# Editing a nanobody against a Uma2 family endonuclease

The surface this nanobody covers has three parts: an exposed strand edge, a helix with charged and aromatic side chains, and a largely hydrophobic loop. It belongs to a Uma2 family endonuclease from an unclassified Microcoleus. All structures and binding outcomes here are computed predictions, not measurements.

Target sequence: MPYSANLKFRCVRPDSTVDFDRDVKVPNYARSGIQEVWLWDLEENCLEVYRQPTINGYTSIQKFERGQQISPLAFPDFVVSIDLILG

Starting nanobody: QVQLQESGGGLVQAGDSLRLSCAASGRNLIVLIMGWFRQAPGKEREFVAASGLTERVADSVKGRFTISRNNAKNTVYLQMNSLKPEDTAVYYCVAFFLERGASSGRAIMIIYWGQGTQVTVSS

Backbone model:
């Protein structure tokens, strides 16, 4: 395995094998018109937020790490700290 | 696979009350927030109430509407008292769900909207 510091943000690692969540589930949610999906990797402490669905997938993808905050679009006053979610 | 089932809408007169219900169902479902939005004809969808860590109710309906939740049934209720014609709208249930990802140590959180239930308040 390569040096672990180079892999601390697996949500952004470019060479992953087929990832059922990213490659199948998330695109299917976009085609179904689901407005917002969060893909959360509890082991890597990272979060991908998908918004603006189209038949070709989401056009907005934002990545969040420990120390950052985000709110769901429908509940802007519900602020979620990535540290708190990851525990 | 995840479903929101709304009920309780209808036609009422000004001053009447209605109680809306929304039940969430699905396998391995954890519901973080449930709430209600409404959309009157020609207007944008607007927030009404939500129940999560705390309950919040929009200022426009504060004192008349209350929200409550039965966690055992994954059901949220909107009690609407002293209804006015301007409360006429389609009321949408909205929920923020947590699902298990396909990979171990993964979670997927989804905002899902119900199909809506019509509330009509005649003067």

Numbering runs sequentially along each chain, without an antibody scheme. The binder's CDR3 pairs backbone to backbone with target Glu36, Trp38, Trp40 and Leu42, and reaches the helix around target Asp21 and Tyr29. CDR1, CDR2 and nearby binder residues meet the loop bearing target Phe75 and Phe78. Each step edits the working design, meaning the best so far.

## Step 1: G105Y

Carrying G105Y, the nanobody is predicted to be a stronger binder than the starting design. In CDR3, Gly105 offers only a backbone hydrogen bond to target Leu42. Tyrosine keeps that bond and lies against target Arg13, Asp41 and Glu43. A broad ring with a polar tip plausibly suits this charged patch, enough to offset the loss of binder Arg106's salt bridge to target Asp41. The edit joins the working design.

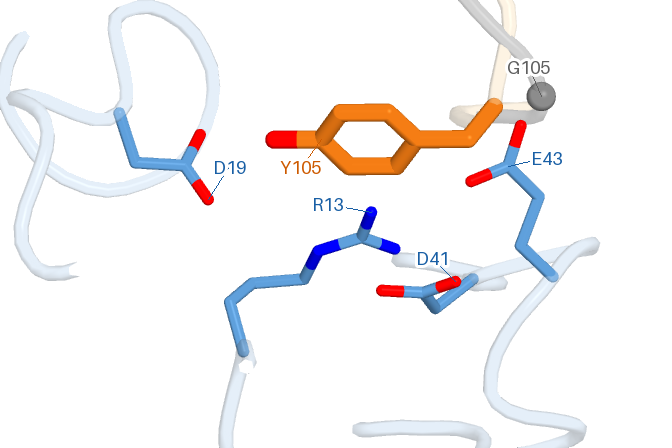
G105Y near target Arg13, Asp19, Asp41 and Glu43, with the old side chain gray, the new one orange and target residues blue. These views use one predicted model apiece and draw its polar contacts as dashes; the text follows the consensus of the predictions, so the two can differ.

## Step 2: Y105S

Benchmarked against the working design, the Y105S variant ranks far lower for predicted binding. Serine retains the bond to target Leu42 and the contact with Glu43, but no longer reaches Arg13 or Asp41. Binder Arg106 recovers its salt bridge to target Asp41 without rescuing the variant, which suggests that the ring's coverage matters more. Tyr105 stays.

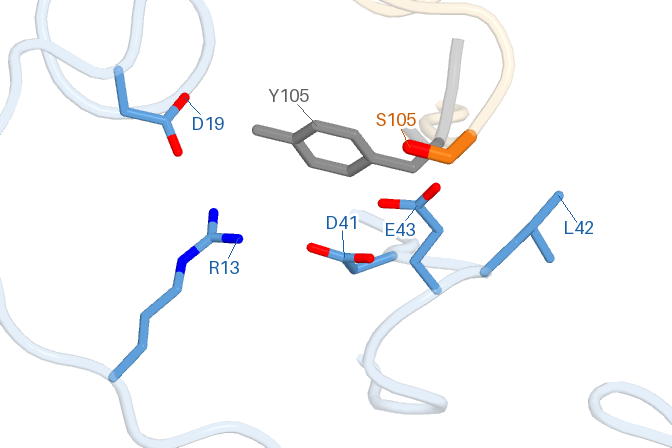
Y105S beside target Arg13, Asp41, Leu42 and Glu43.

## Step 3: L53W

L53W probably leaves the binder holding the target more tightly. In the working design, Leu53 of CDR2 makes no lasting contact. Tryptophan reaches target Phe78 and Val80, and binder Ala50 and Thr54 also settle against that phenylalanine, although binder Phe96 leaves it. The large indole likely covers hydrophobic surface that leucine cannot hold. Trp53 is carried forward.

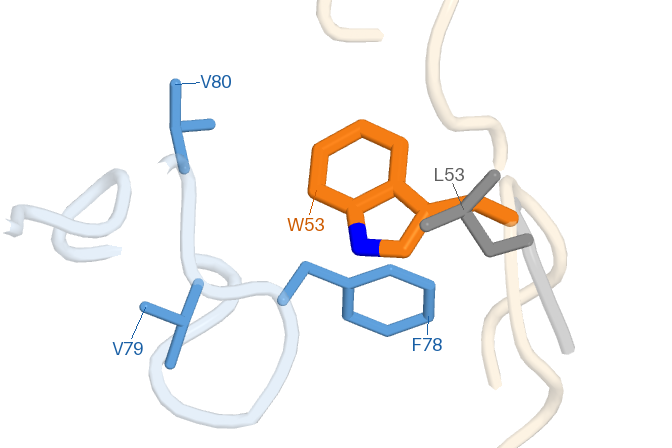
L53W with target Phe78, Val79 and Val80.

## Step 4: A50S+S51D+G101Q

The A50S+S51D+G101Q variant loses a great deal of predicted affinity. In CDR2, Ser50 keeps alanine's contact with target Phe78 but not Phe75, and Asp51 gives up serine's faint touch on Phe78. In CDR3, Gln101 loses glycine's slight contacts with target Asp21 and Lys25. The binder shifts, and its Trp53 leaves target Phe78. Added polarity beside the hydrophobic loop may be responsible, but the edits cannot be judged separately. None is kept.

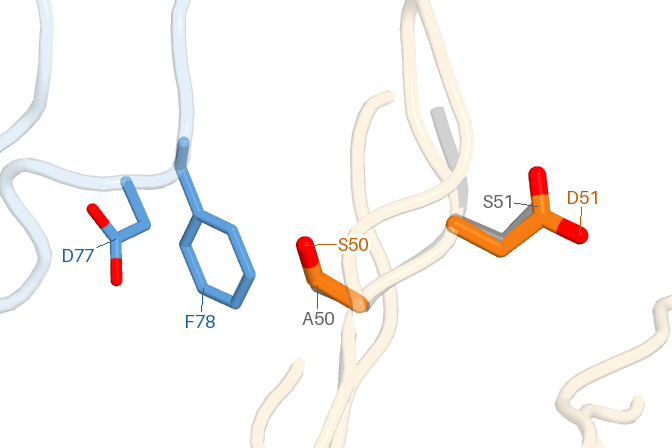
A50S+S51D near target Asp77 and Phe78, with the old binder laid onto the new pose.

## Step 5: F96Y

Carrying F96Y, the nanobody is probably a weaker binder than the working design. Phe96, in CDR3, rests against target Trp38, Pro72 and Phe75. Tyrosine leaves Trp38 but adds hydrogen bonds to target Glu36 and the backbone of Leu73 and Ala74. Meanwhile, binder Met109 loses target Trp40, and binder Ile111 loses target Phe75. With these neighbors, the new bonds may not repay the cost of burying a hydroxyl and disturbing the packing. The edit is set aside.

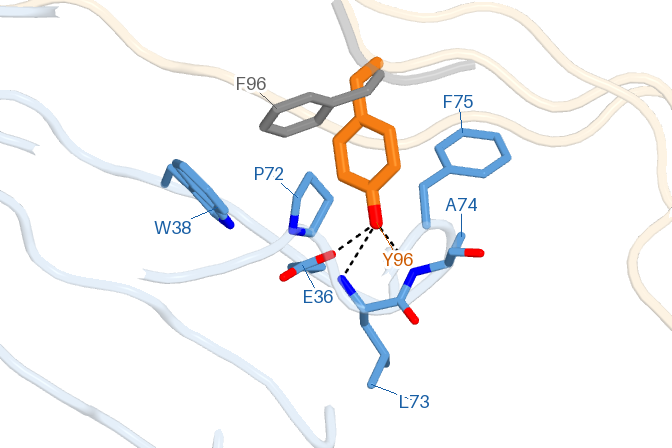
F96Y among target Glu36, Trp38, Pro72, Leu73, Ala74 and Phe75.

## Step 6: S51L

Set against the working design, the S51L variant ranks about equally for predicted binding. Like serine, leucine at this CDR2 position only grazes target Phe78. Extra hydrophobic bulk seems to offer little when it finds no more target surface. Ser51 remains.

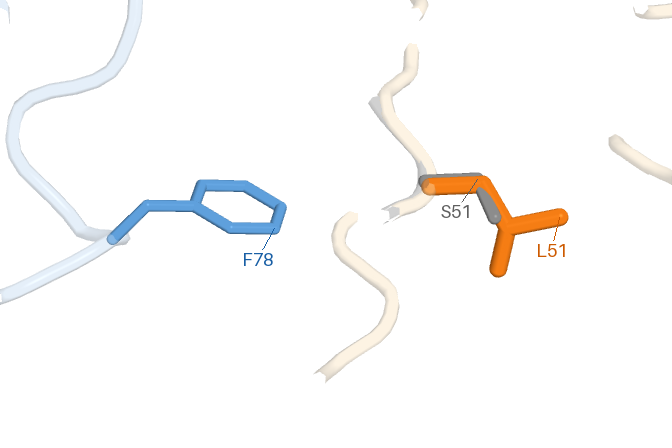
S51L near target Phe78.

## Step 7: A107V+I110Y+Y112V

A107V+I110Y+Y112V probably leaves the binder holding the target about as tightly as before. All three edits lie in CDR3. Val107 preserves the backbone bond to target Trp40 while moving its side-chain contact from Trp40 to Leu42. Tyr110 extends isoleucine's contact with target Tyr29 to Ile34 and Val37, whereas Val112 only brushes the Ile34 that tyrosine rested on. Gains and losses may cancel, or each may be small. The working design is unchanged.

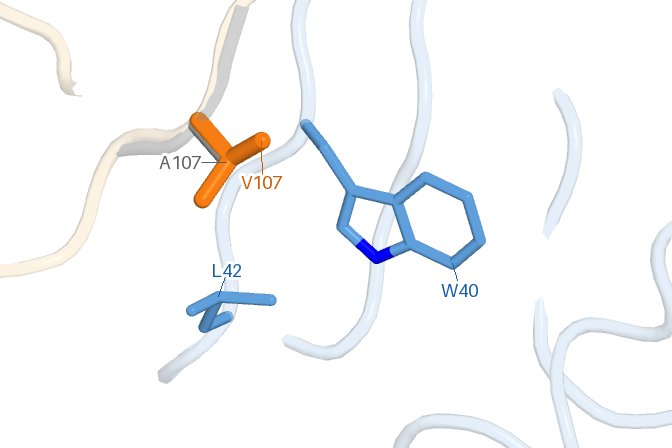
A107V beside target Trp40 and Leu42.

## Step 8: G35W+S51Y+Y112R

The G35W+S51Y+Y112R variant suffers a large loss of predicted affinity. Beforehand, Gly35 in CDR1 and Ser51 in CDR2 lightly touch target Phe75 and Phe78, respectively, while Tyr112 in CDR3 lies against target Ile34. The variant cannot be placed reliably on the target, so there are no new contacts to interpret. Crowding by tryptophan in glycine's place is plausible, but no edit is isolated. All are dropped.

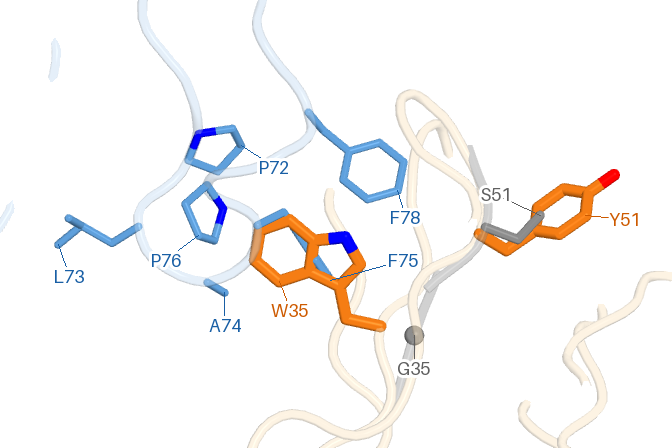
G35W+S51Y near target Pro72, Phe75 and Phe78, with the variant laid onto the earlier design's pose.

## Step 9: Y105N

Carrying Y105N, the nanobody is expected to bind more weakly than the working design. Asparagine maintains the backbone bond to target Leu42 and adds a hydrogen bond to Glu43, but loses the ring's contacts with Arg13 and Asp41. As with serine, a smaller polar side chain appears unable to replace broad coverage, even though binder Arg106 regains its salt bridge to target Asp41. Tyr105 is retained.

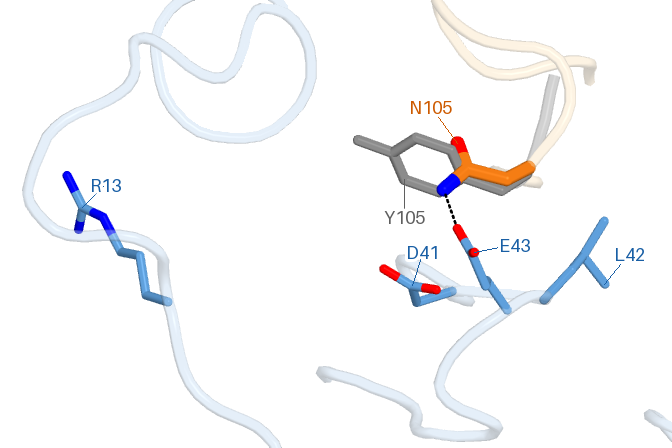
Y105N with target Arg13, Asp41, Leu42 and Glu43.

## Step 10: I110L

Compared with the working design, the I110L variant ranks about the same for predicted binding. Leucine keeps this CDR3 position against target Tyr29 and also meets Ile34. The two similarly sized hydrophobic side chains seem interchangeable here, despite the added contact. Ile110 stays.

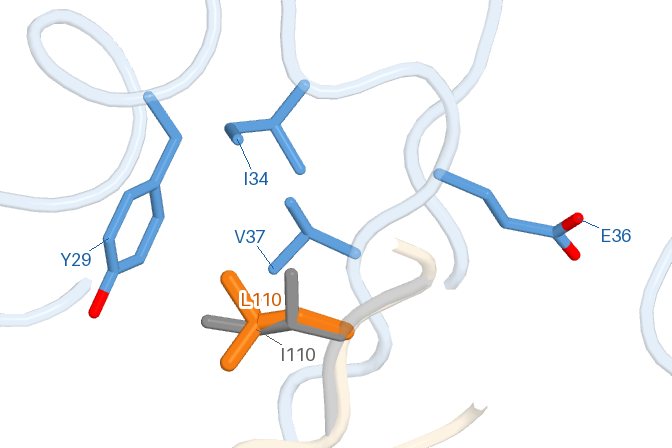
I110L near target Tyr29, Ile34, Glu36 and Val37.

## Step 11: F97I

F97I probably leaves the binder gripping the target about as tightly. Neither side chain at this CDR3 position makes a persistent target contact, which may explain the tolerance. Nearby, binder Ile110 replaces Tyr112 against target Ile34, and binder Glu99 loses its hydrogen bond to target Tyr29, with no evident net effect. The edit is not adopted.

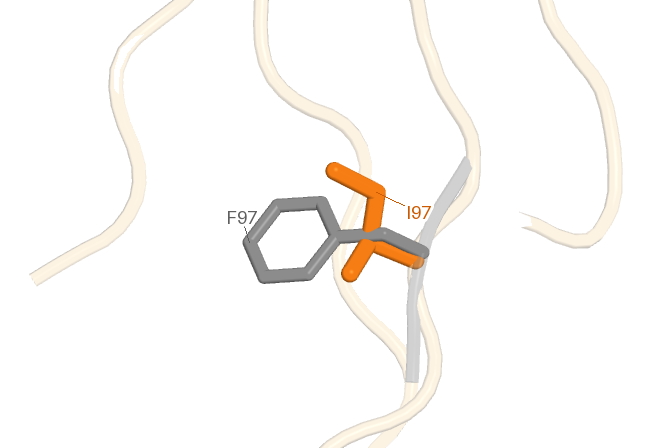
F97I, with no target residue close enough to be drawn.

## Step 12: A102P

The A102P variant loses predicted affinity. Ala102, in CDR3, touches target Phe20 and makes a backbone hydrogen bond to Asp21, and proline keeps neither interaction. Proline lacks an amide hydrogen and restricts the backbone, and either property could loosen the loop's hold on the helix. Ala102 remains.

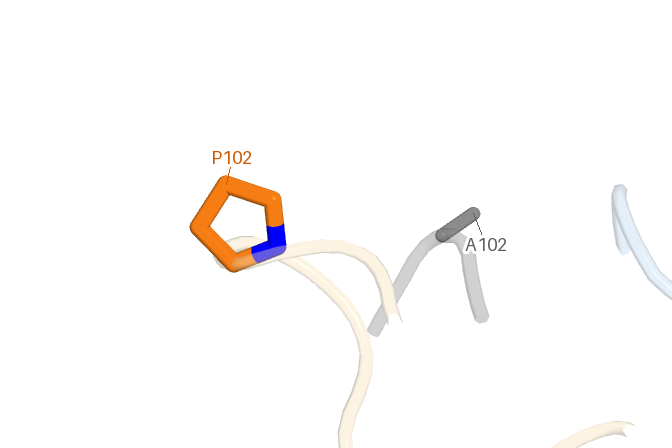
A102P, with the old binder laid onto the new pose and no target residue close enough to be drawn.

## Step 13: V94W+R106H+I108R

Carrying V94W+R106H+I108R, the nanobody is probably a far weaker binder than the working design. Before these CDR3 edits, Val94 touches target Phe75, Arg106 forms salt bridges with target Asp19 and Asp21, and Ile108 meets target Asp21 and Leu39. No dependable binding arrangement emerges for the variant. Bulk at 94, a mostly neutral histidine at 106 and a charge facing leucine at 108 could each contribute. None is carried forward.

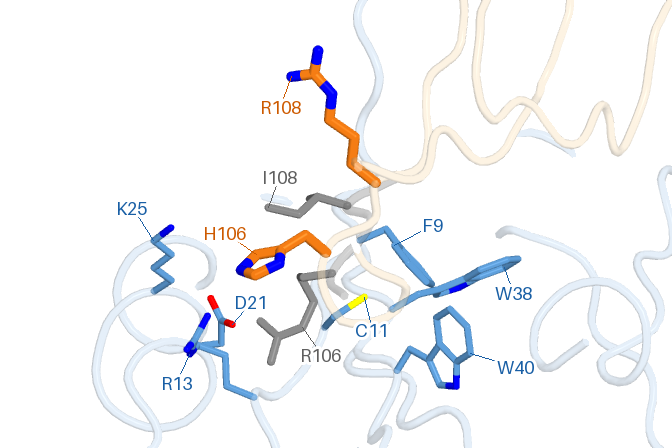
R106H+I108R near target Arg13, Asp21, Lys25, Trp38 and Trp40.

## Step 14: G35A

Benchmarked against the working design, the G35A variant ranks far lower for predicted binding. Alanine turns glycine's glancing contact with target Phe75 into a firmer one. However, binder Thr54, Arg56 and Phe96 lose target Phe78, Asp77 and Trp38, respectively. Despite some new contacts elsewhere, even a methyl group seems to disturb how the target loop is seated. Gly35 stays.

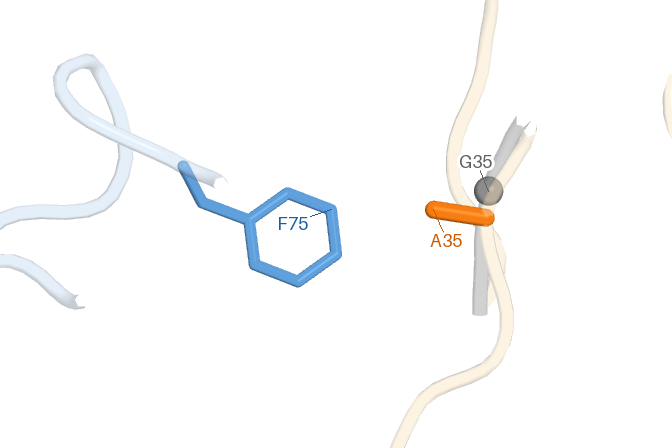
G35A beside target Phe75.

## Step 15: A50I

A50I probably leaves the binder holding the target much less tightly. Isoleucine touches target Phe75 and Phe78, just as alanine does. Yet binder Thr54 and Arg56 again part from target Phe78 and Asp77, and binder Tyr105 leaves target Arg13. The branched side chain may act as a wedge where alanine already fills the space. Ala50 is retained.

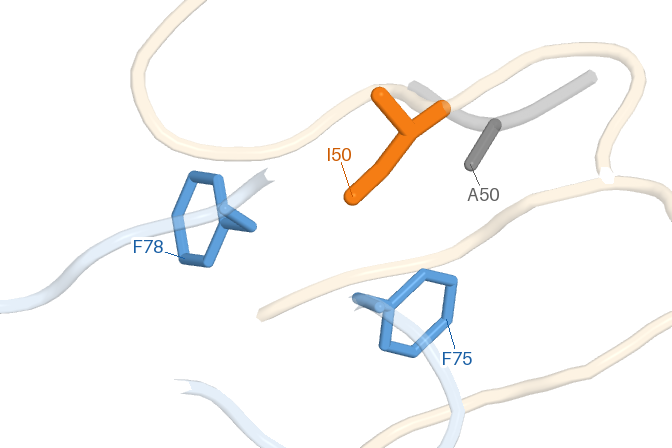
A50I with target Phe75 and Phe78.

## Step 16: F96Y+A102P+Y105P

The F96Y+A102P+Y105P variant sheds much of its predicted affinity. Tyr96 again trades target Trp38 for hydrogen bonds to Glu36, Leu73 and Ala74, and Pro102 again loses target Phe20 and Asp21. Pro105 keeps the backbone bond to target Leu42 but gives up Arg13 and Asp41. The first two edits were each unfavorable alone, as were other replacements of Tyr105, so the costs may accumulate. The set is discarded.

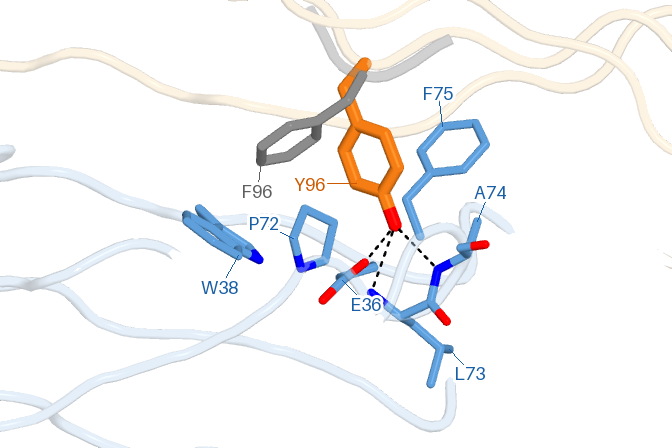
F96Y, as part of this combination, near target Glu36, Trp38, Pro72, Ala74 and Phe75.

## Step 17: F96Y+A107G+I111Q

Carrying F96Y+A107G+I111Q, the nanobody is predicted to be a stronger binder than the working design. Tyr96 makes the same hydrogen bonds as before. Gly107 keeps the backbone bond to target Trp40 while giving up side-chain contact, and binder Leu98 now rests on that tryptophan. Gln111 keeps the backbone bond to target Glu36 but drops isoleucine's packing against Glu36, Pro72 and Phe75.

Tyr96 touches those same target residues, so replacing Ile111 may give it room. That is an inference, since neither A107G nor I111Q is tested alone. All three edits enter the working design, showing that an edit unfavorable by itself can belong to a favorable combination.

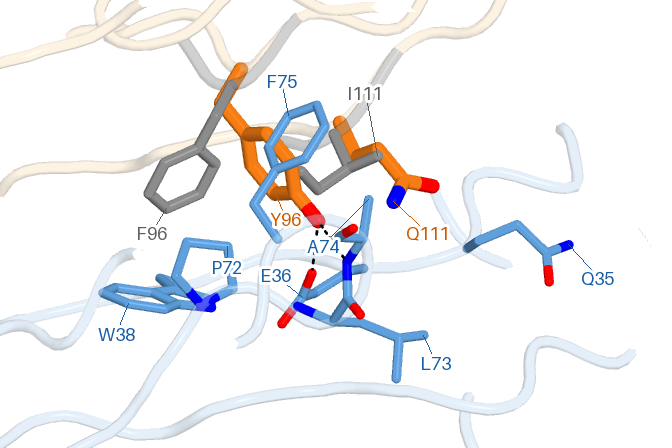
F96Y+I111Q among target Glu36, Trp38, Pro72, Leu73, Ala74 and Phe75.

## Step 18: G35R

Measured in the prediction against the working design, the G35R variant ranks far lower for binding. Glycine only skims target Phe75, and with arginine the binder finds no credible placement. Together with the alanine result, this suggests that there is no room for a side chain here, and a buried charge could add to the cost. Gly35 is kept.

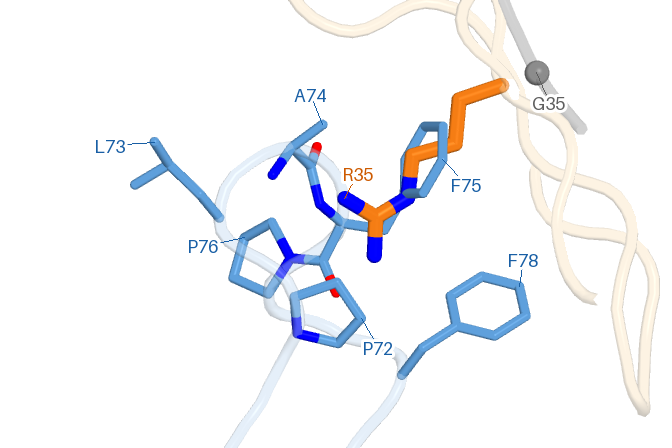
G35R near target Pro72, Ala74, Phe75 and Phe78, with the variant laid onto the earlier design's pose.

## The resulting design

The best design overall comes from step 17 and carries L53W+F96Y+G105Y+A107G+I111Q. It is predicted to bind far better than the starting nanobody, and its interface is modelled with confidence.

Final sequence: QVQLQESGGGLVQAGDSLRLSCAASGRNLIVLIMGWFRQAPGKEREFVAASGWTERVADSVKGRFTISRNNAKNTVYLQMNSLKPEDTAVYYCVAYFLERGASSYRGIMIQYWGQGTQVTVSS

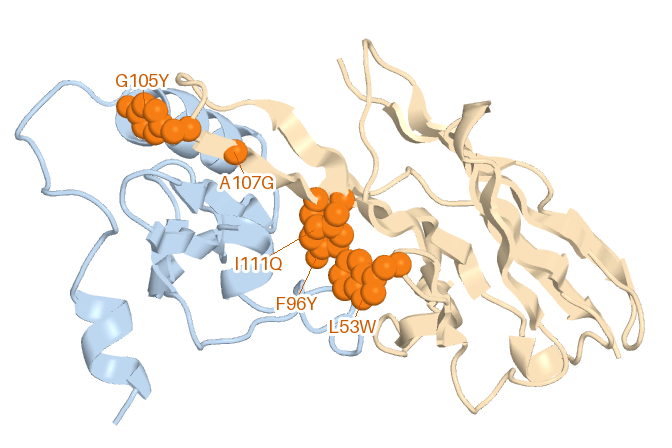
The whole final complex, with the target pale blue, the binder pale orange and side chains that differ from the start as orange spheres.

## What this target wants from a binder

Along the target's strand edge, the predictions favor a CDR3 that pairs through the backbone at binder positions 105, 107, 109 and 111. They prefer tyrosine at 105, over target Asp41 and Glu43, to glycine or small polar residues. At the helix, they favor alanine over proline at binder position 102. Binder Arg106 holds salt bridges to target Asp19 and Asp21, though it is never edited alone.

At the target's hydrophobic loop, the predictions favor a large aromatic at binder position 53, reaching target Phe78 and Val80, with glycine at 35 and alanine at 50 leaving room for target Phe75. Binder Tyr96 is favored only in the company of Gly107 and Gln111, while the single edits at binder positions 51, 97 and 110 make little difference. The main things to avoid are added bulk at 35 or 50, loss of the ring at 105, and assuming that extra contacts alone will improve predicted binding.